Q: What is the target, and where does the binder sit?

A: It is an MmcQ/YjbR family DNA-binding protein from Actinomycetota, possibly just one domain of it. The site is mostly strands and loops, mixing aromatic side chains with charged ones, and a helical minibinder of 83 residues lies across it.

Q: Here is the target sequence: MITIDDIRDIASGLPGAYEQASYGGQPSWRTKPRGFAWVRDEPEALVVWVGSVEEKLALVGSEPAKFFTTSHYDGYPVLLVRLEGVDRAEAAELIEESFRLRAPKRLVSELDAG

And the starting binder: MTLEELYEEMRRVLEELEEIKRRVEKLSTEELKEKVHDYKDKADILVIKMENFSEEEQKYFSRVKSSIENAINELTKALLMRQ

Modelled complex:
């Protein structure tokens, strides 16, 4: 299980990342020009990018206690993650991968250097 | 999709939200909850589509994005006051 504070600690530590309030006051994390992670409520979920729609569907199908989606996200490689379904290490891996997919290569290089 | 096409989609979503706001007293708590969830998901997709454009091009959507955010926030507040 993870908290929004765990997610914030992980996401805010990434190069060039900043927090921005989203709809309903829930946090999101971005680099310019793209977001890479955010929190949804009801159901509460961490939202991240994955490498492909195929990967998303495989994750949802194999570990539905951890991962889900809704029809609005059909066709997008965006995964909803249950906060009670994952631990901090898993969340860090998911957030970092999303950052690698979305952030400018310059910032990804800073992460690898550090 | 073009900038104008996405802008028009965002305008339609805003019009839908404004209509929901006008009828909010006629919605049950469960109906309002469902609408808030649905439009938060739709707003996420609009942001995803917007992010396919350059940082400069994304500024074109700033006002309509803010209007959508405000409308969702108003509906969210209405939902919270029922609980």
């Amino acid at each position: 299980m993870i908290t929004i504070d765990d997610i914030r600690d992980i996401a805010s530590g990434l190069p060039g990342a900043y927090e921005q309030a989203s709809y309903g006051g829930q946090p999101s994390w971005r680099t310019k020009p793209r977001g890479f992670a955010w929190v949804r409520d009801e159901p509460e979920a961490l939202v991240v990018w994955v490498g492909s729609v195929e990967e998303k569907l495989a994750l949802v199908g194999s570990e539905p206690a951890k991962f889900f989606t809704t029809s609005h996200y059909d066709g997008y490689p965006v995964l909803l993650v249950r906060l009670e379904g994952v631990d901090r290490a898993e969340a860090a891996e998911l957030i970092e991968e999303s950052f690698r997919l979305r952030a400018p290569k310059r910032l990804v290089s800073e992460l690898d250097a550090g | 999709m073009t900038l104008e096409e996405l802008y028009e989609e965002m305008r339609r979503v805003l019009e839908e939200l404004e209509e929901i706001k006008r009828r909010v007293e006629k919605l049950s708590t469960e109906e309002l909850k469902e609408k808030v969830h649905d439009y938060k998901d739709k707003a996420d997709i609009l942001v995803i589509k917007m992010e396919n454009f350059s940082e400069e091009e994304q500024k074109y959507f700033s006002r309509v994005k803010s209007s959508i955010e405000n409308a969702i926030n108003e509906l969210t507040k209405a939902l919270l006051m029922r609980q």

How do they meet?

A: The binder's second helix runs past the target's Arg40, Trp38, His72, Tyr73 and Tyr76 toward Arg30 and Arg102. Its third helix meets the target's Tyr23 and Pro33. All structures and changes in binding here are computed, not measured. Each round makes replacements in the parent, the best binder so far, and is compared with it.

Q: What happens with glutamate 51 to valine?

A: It scores far below the parent. Glu51 forms salt bridges with the target's Arg30 and Arg102 and hydrogen-bonds to the Gly35 backbone. Valine's side chain can do neither, which probably explains why no reliable binding arrangement emerges.

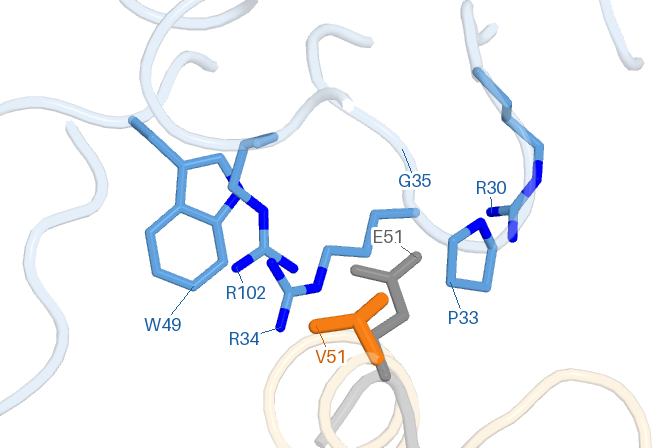
Glutamate 51 to valine, overlaid on the parent's pose near the target's Arg30, Gly35 and Arg102, with the old side chain gray, the new orange and target residues blue. Throughout, dashed lines are the polar contacts of just the one model drawn; a bond that most other predictions lack is treated as absent in the text.

Q: And lysine 40 to glutamate with aspartate 44 to valine?

A: The pair scores far below the parent. Glu40 still lies against the target's Tyr23 but loses the salt bridge to the target's Asp41, whose charge it now shares. Val44 touches the target's Trp38 and Tyr73 without aspartate's hydrogen bonds to them or its bridge to Arg40. Either loss could be responsible.

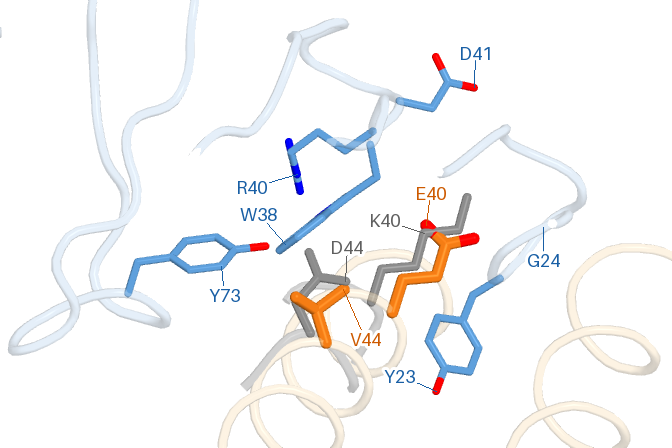
Lysine 40 to glutamate and aspartate 44 to valine, with the target's Tyr23, Trp38, Arg40 and Asp41.

Q: What about lysine 40 to histidine, glutamate 55 to glutamine and threonine 76 to glutamine?

A: This round scores below the parent. Gln55 keeps the contacts with the target's Lys32 and Pro33, and Gln76 only grazes its Gly24. His40, shorter and mostly neutral, gives up the bridge to the target's Asp41, a plausible but unisolated cause.

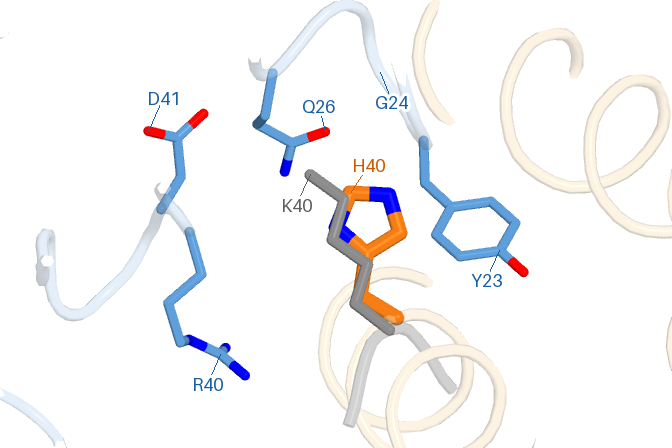
Lysine 40 to histidine, beside the target's Tyr23, Arg40 and Asp41.

Q: Next is valine 47 to tyrosine, isoleucine 48 to threonine and isoleucine 72 to methionine.

A: Together they score far below the parent, and the binder cannot be placed with confidence. Originally, Ile48 rests on the target's Trp49 and Tyr76, Ile72 on its Tyr23, and Val47 brushes Tyr23 and Arg30. Threonine may weaken a hydrophobic contact, or tyrosine may crowd the interface.

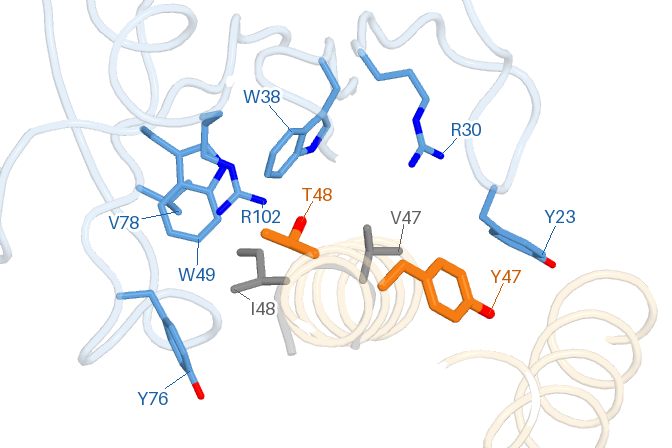
Valine 47 to tyrosine and isoleucine 48 to threonine, near the target's Tyr23, Trp49 and Tyr76.

Q: What does isoleucine 68 to leucine do?

A: It scores level with the parent, which stays. Neither of these similar side chains makes lasting contact with the target.

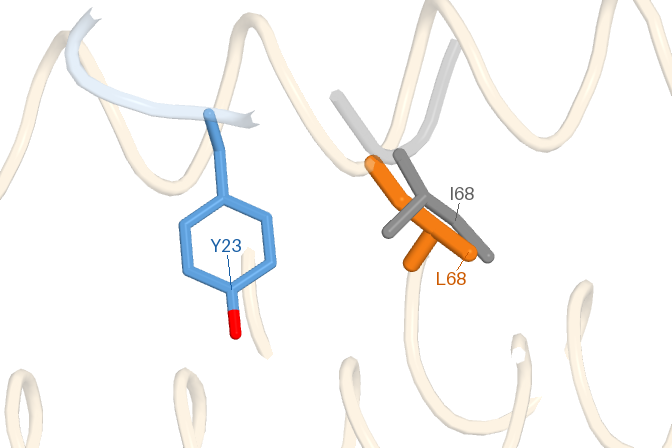
Isoleucine 68 to leucine, with the target's Tyr23.

Q: And aspartate 44 to lysine?

A: This scores above the parent and takes its place. Aspartate's bonds to the target's Trp38, Tyr73 and Arg40 go, but Lys44 stays against Trp38 and hydrogen-bonds to the target's Ser22. Lysine seems to suit the spot because its long hydrocarbon stem can lie on a ring while its amine reaches a polar partner. The binder's Lys33 also gains contact with the target's Glu42.

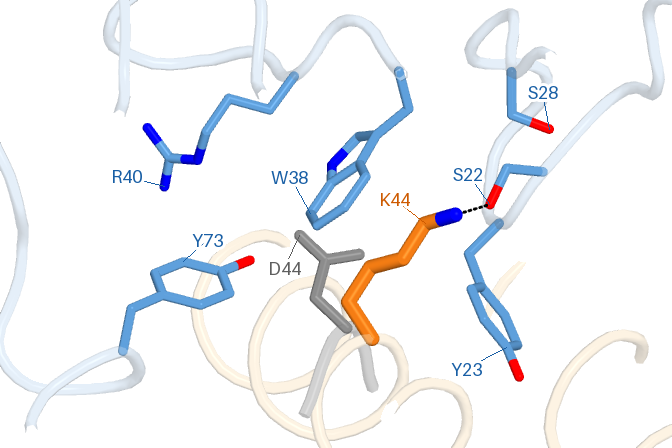
Aspartate 44 to lysine, among the target's Ser22, Trp38, Arg40 and Tyr73.

Q: How about alanine 43 to glycine, isoleucine 45 to valine and glutamate 69 to methionine?

A: The trio scores above the parent, and all are carried forward. Gly43 has less contact with the target's Tyr23 than alanine does, while Met69 puts an uncharged, flexible chain against that ring in place of an acid. Val45 keeps isoleucine's contacts with the target's His72, Tyr73 and Tyr76. A snugger fit is possible, but the credit cannot be divided.

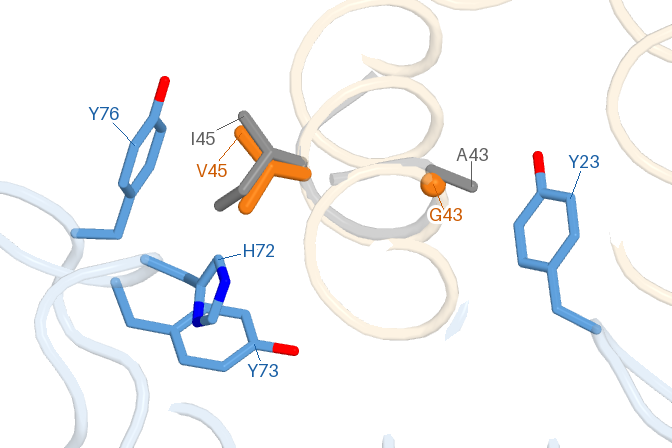
Alanine 43 to glycine and isoleucine 45 to valine, with the target's Tyr23, His72, Tyr73 and Tyr76.

Q: What comes of aspartate 41 to glutamate?

A: It scores far below the parent. Glu41 keeps the salt bridge to the target's Arg40, the hydrogen bond to its Tyr73 and the contact with its His72. The binder's His37 does lose a hydrogen bond to the target's Asp41. The extra carbon may strain the fit, but the contacts hardly explain so large a drop.

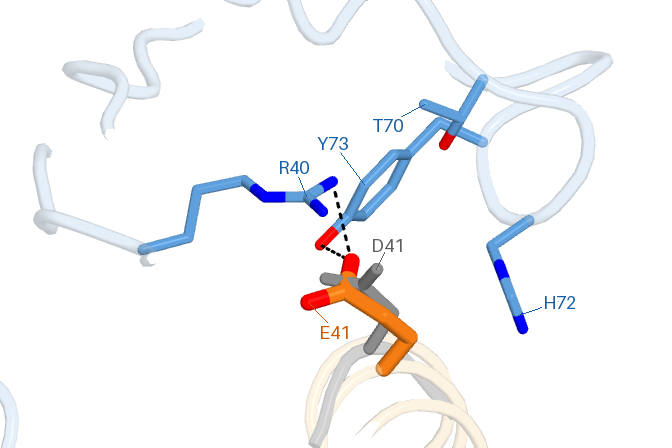
Aspartate 41 to glutamate, beside the target's Arg40, His72 and Tyr73.

Q: And lysine 49 to leucine?

A: The variant scores about even with the parent and is not kept. Lysine only skims the target's Tyr76, whereas leucine meets its Trp38, Trp49 and Tyr76. The binder sits differently, however, so this is a different arrangement with no predicted advantage.

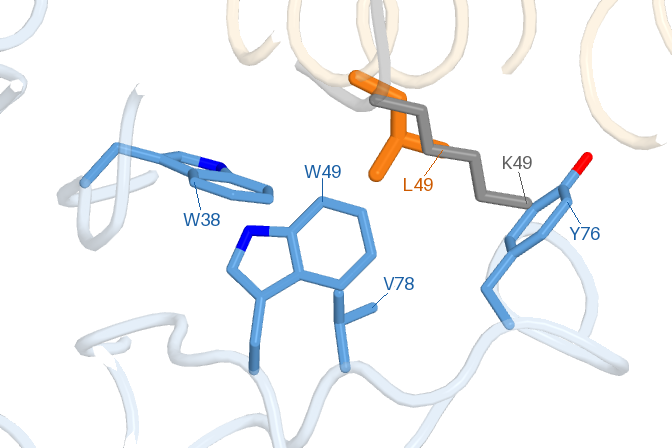
Lysine 49 to leucine, with the parent overlaid on the new pose near the target's Trp38, Trp49 and Tyr76.

Q: What about aspartate 41 to methionine, lysine 44 to phenylalanine and valine 45 to aspartate?

A: That combination scores below the parent. The binder shifts, and Asp45 takes over the bonds to the target's Arg40 and Tyr73 that Met41 cannot make. Phe44 spreads over the target's Trp38 and its neighbors but lacks lysine's hydrogen bond to Ser22. Relocating the acid apparently does not make up for everything disturbed.

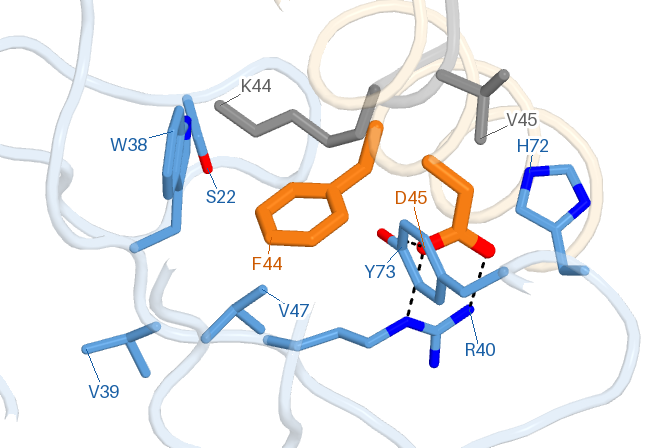
Lysine 44 to phenylalanine and valine 45 to aspartate, with the target's Ser22, Trp38, Arg40 and Tyr73.

Q: How does glutamate 51 to aspartate fare?

A: It scores on a par with the parent, so glutamate remains. The shorter acid loses the bridge to the target's Arg102 but holds on to Arg30 and the Gly35 backbone. Set beside the valine result, this suggests that the acidic group matters more than its reach.

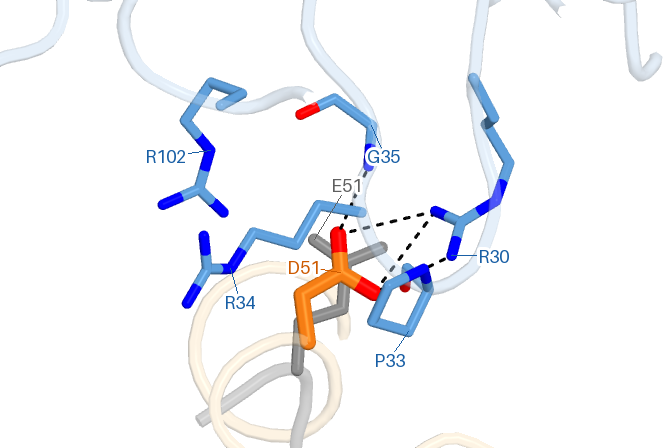
Glutamate 51 to aspartate, near the target's Arg30, Gly35 and Arg102.

Q: And glutamate 55 to isoleucine?

A: It scores much like the parent and is set aside. Both side chains lean on the target's Pro33, a contact that seems not to need a charge.

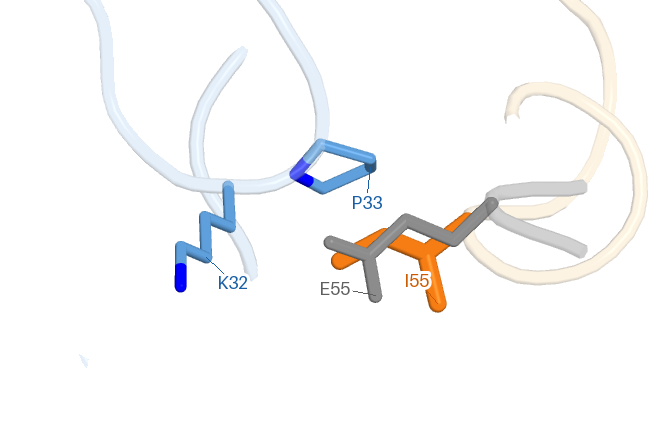
Glutamate 55 to isoleucine, beside the target's Lys32 and Pro33.

Q: What follows from lysine 44 to alanine with isoleucine 68 to valine?

A: These score below the parent. Ala44 touches the target's Trp38 and Tyr73 but loses the Ser22 hydrogen bond and the Tyr23 contact. Position 68 gives up only a faint touch on the target's Tyr23, so losing the lysine is the likelier cause.

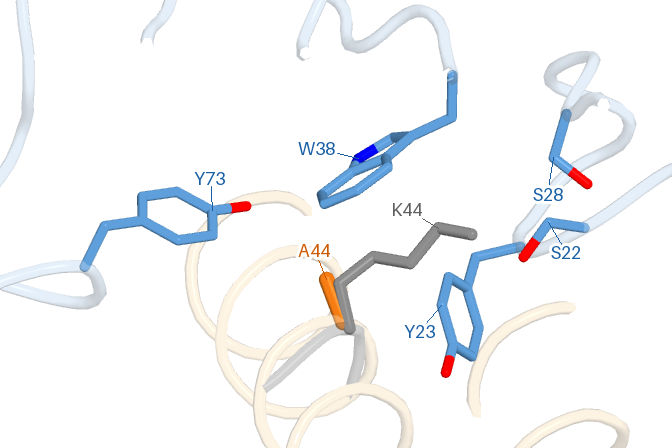
Lysine 44 to alanine, with the target's Ser22, Tyr23, Trp38 and Tyr73.

Q: Now glycine 43 to serine, isoleucine 68 to glycine and methionine 69 to histidine.

A: The set scores level with the parent and is not adopted. Ser43 makes fuller contact with the target's Tyr23, His69 lies against both that ring and Ser22, and Gly68 stays clear of the target. These positions look tolerant, though gains and losses could be cancelling.

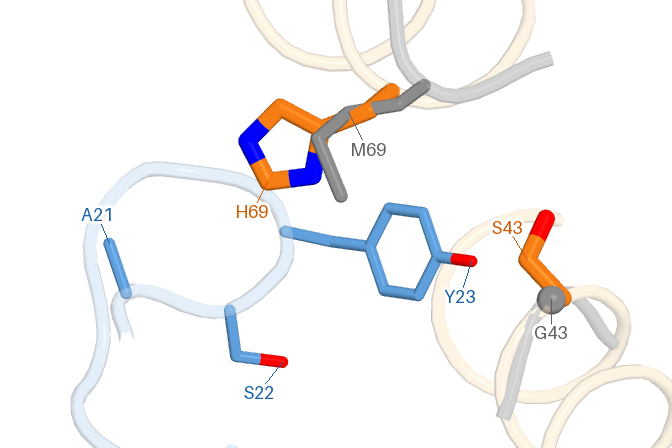
Glycine 43 to serine and methionine 69 to histidine, near the target's Ser22 and Tyr23.

Q: What does lysine 33 to methionine do?

A: It scores below the parent. Lys33 forms a salt bridge with the target's Glu42, while uncharged methionine finds no steady partner. Some other contacts fade too, suggesting that this charge pair helps seat the helix.

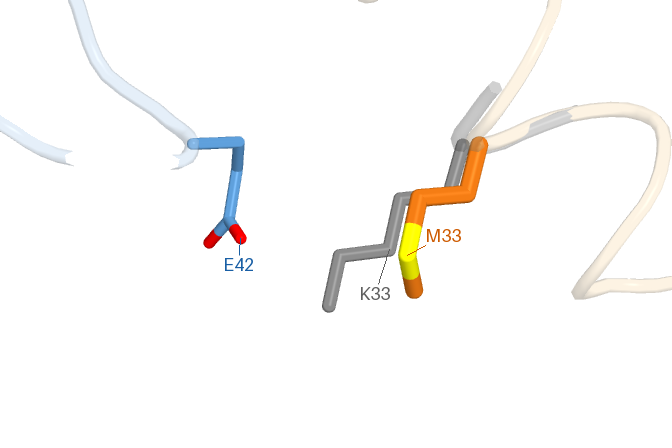
Lysine 33 to methionine, with the target's Glu42.

Q: And aspartate 38 to tyrosine with valine 47 to aspartate?

A: This pair scores above the parent, and both are kept. Tyr38 trades a hydrogen bond to the target's His72 for packing against it. Asp47 retains valine's contact with the target's Tyr23 and adds a hydrogen bond, using the polar side of a partly hydrophobic residue. Either replacement, or both, could supply the gain.

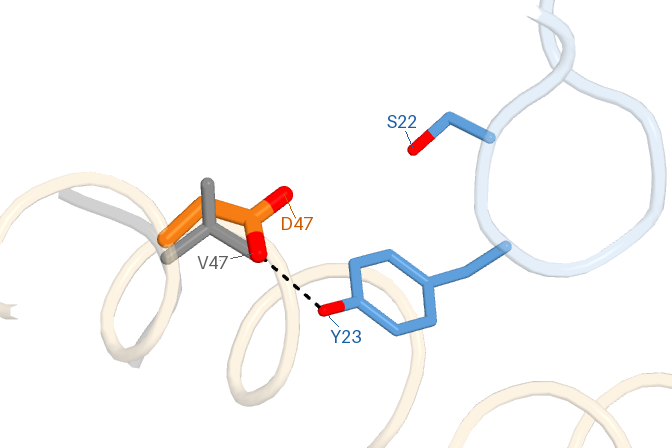
Valine 47 to aspartate, beside the target's Ser22 and Tyr23.

Q: What about lysine 40 to histidine with aspartate 41 to lysine?

A: They score far below the parent, with no dependable model of the complex. In the parent, Lys40 pairs with the target's Asp41, and the binder's own Asp41 with the target's Arg40. The replacements probably break both bridges and bring a positive charge up to that arginine.

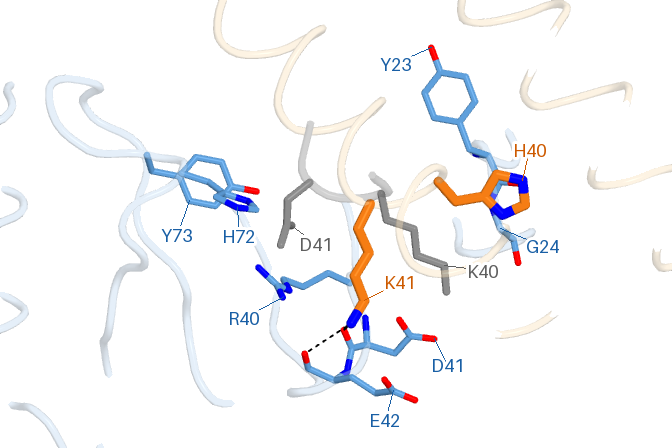
Lysine 40 to histidine and aspartate 41 to lysine, near the target's Arg40, Asp41 and Tyr73.

Q: And aspartate 41 to methionine alone?

A: It scores below the parent. Met41 rests against the target's Arg40 and His72 but forms neither the salt bridge nor the hydrogen bond to Tyr73. The binder's Lys44 also loses its bond to the target's Ser22. Hydrophobic contact seems an incomplete substitute here.

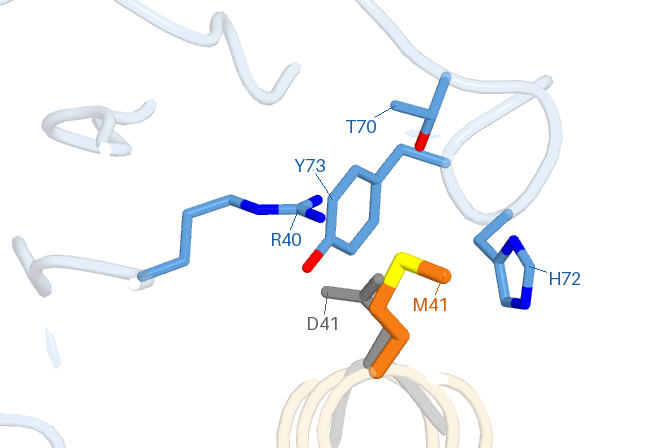
Aspartate 41 to methionine, with the target's Arg40, His72 and Tyr73.

Q: How about aspartate 41 to glutamine?

A: Glutamine scores far below the parent, and its placement is uncertain. It is longer than aspartate and has no charge to pair with the target's Arg40. Given the glutamate result, both length and charge probably matter, though the contacts do not explain why methionine costs less.

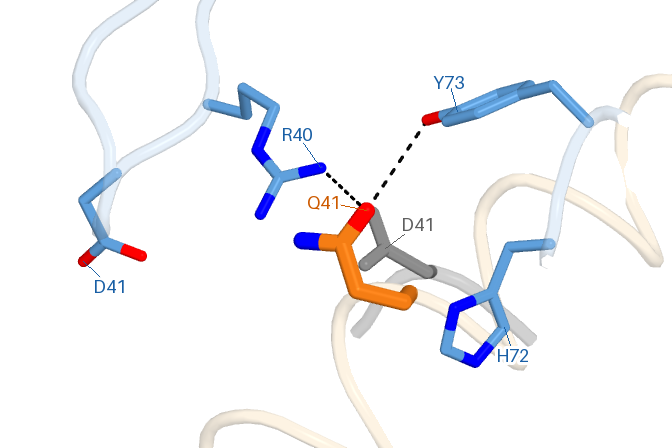
Aspartate 41 to glutamine, near the target's Arg40, His72 and Tyr73.

Q: Which design comes out best overall?

A: The one carrying Tyr38, Gly43, Lys44, Val45, Asp47 and Met69. It scores far above the starting binder and has a confidently predicted interface, in which the Gly43 backbone also hydrogen-bonds to the target's Tyr23.

Its sequence is: MTLEELYEEMRRVLEELEEIKRRVEKLSTEELKEKVHYYKDKGKVLDIKMENFSEEEQKYFSRVKSSIMNAINELTKALLMRQ

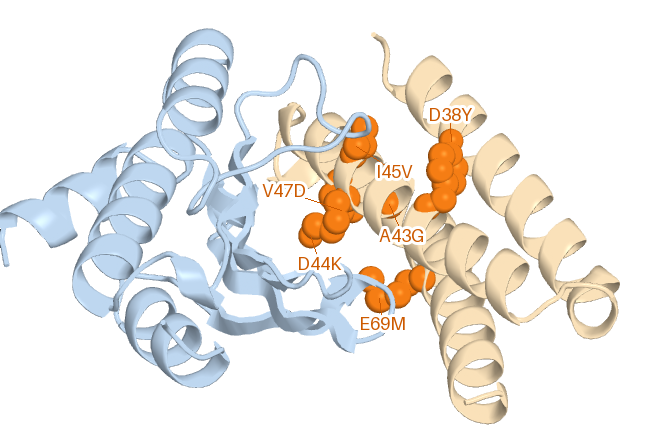
The whole final complex, with the target pale blue, the binder pale orange and side chains that differ from the start as orange spheres.

Q: So what does this target want from a binder?

A: The predictions favor well-placed charges along the binder's second helix: aspartate specifically at 41, facing the target's Arg40 and Tyr73, and either acid at 51, facing its Arg30. They favor lysine at 44, reaching over the target's Trp38 to Ser22, and at 33, opposite its Glu42. Lysine probably belongs at 40 too, opposite the target's Asp41, although that position never changes alone.

Around those charges, the best model covers the target's rings. The binder's Val45 and Ile48 meet the patch around Tyr73 and Tyr76, its Tyr38 meets His72, and its Gly43, Asp47, Met69 and Ile72 surround Tyr23. The evidence for these comes from grouped replacements, so individual preferences are less certain. Binder positions 55 and 68 appear forgiving.

The predictions argue against lengthening or neutralizing the binder's Asp41, removing the acid at 51, or giving up those lysines. Extra hydrophobic contact is not expected to help by itself, especially at the cost of a salt bridge.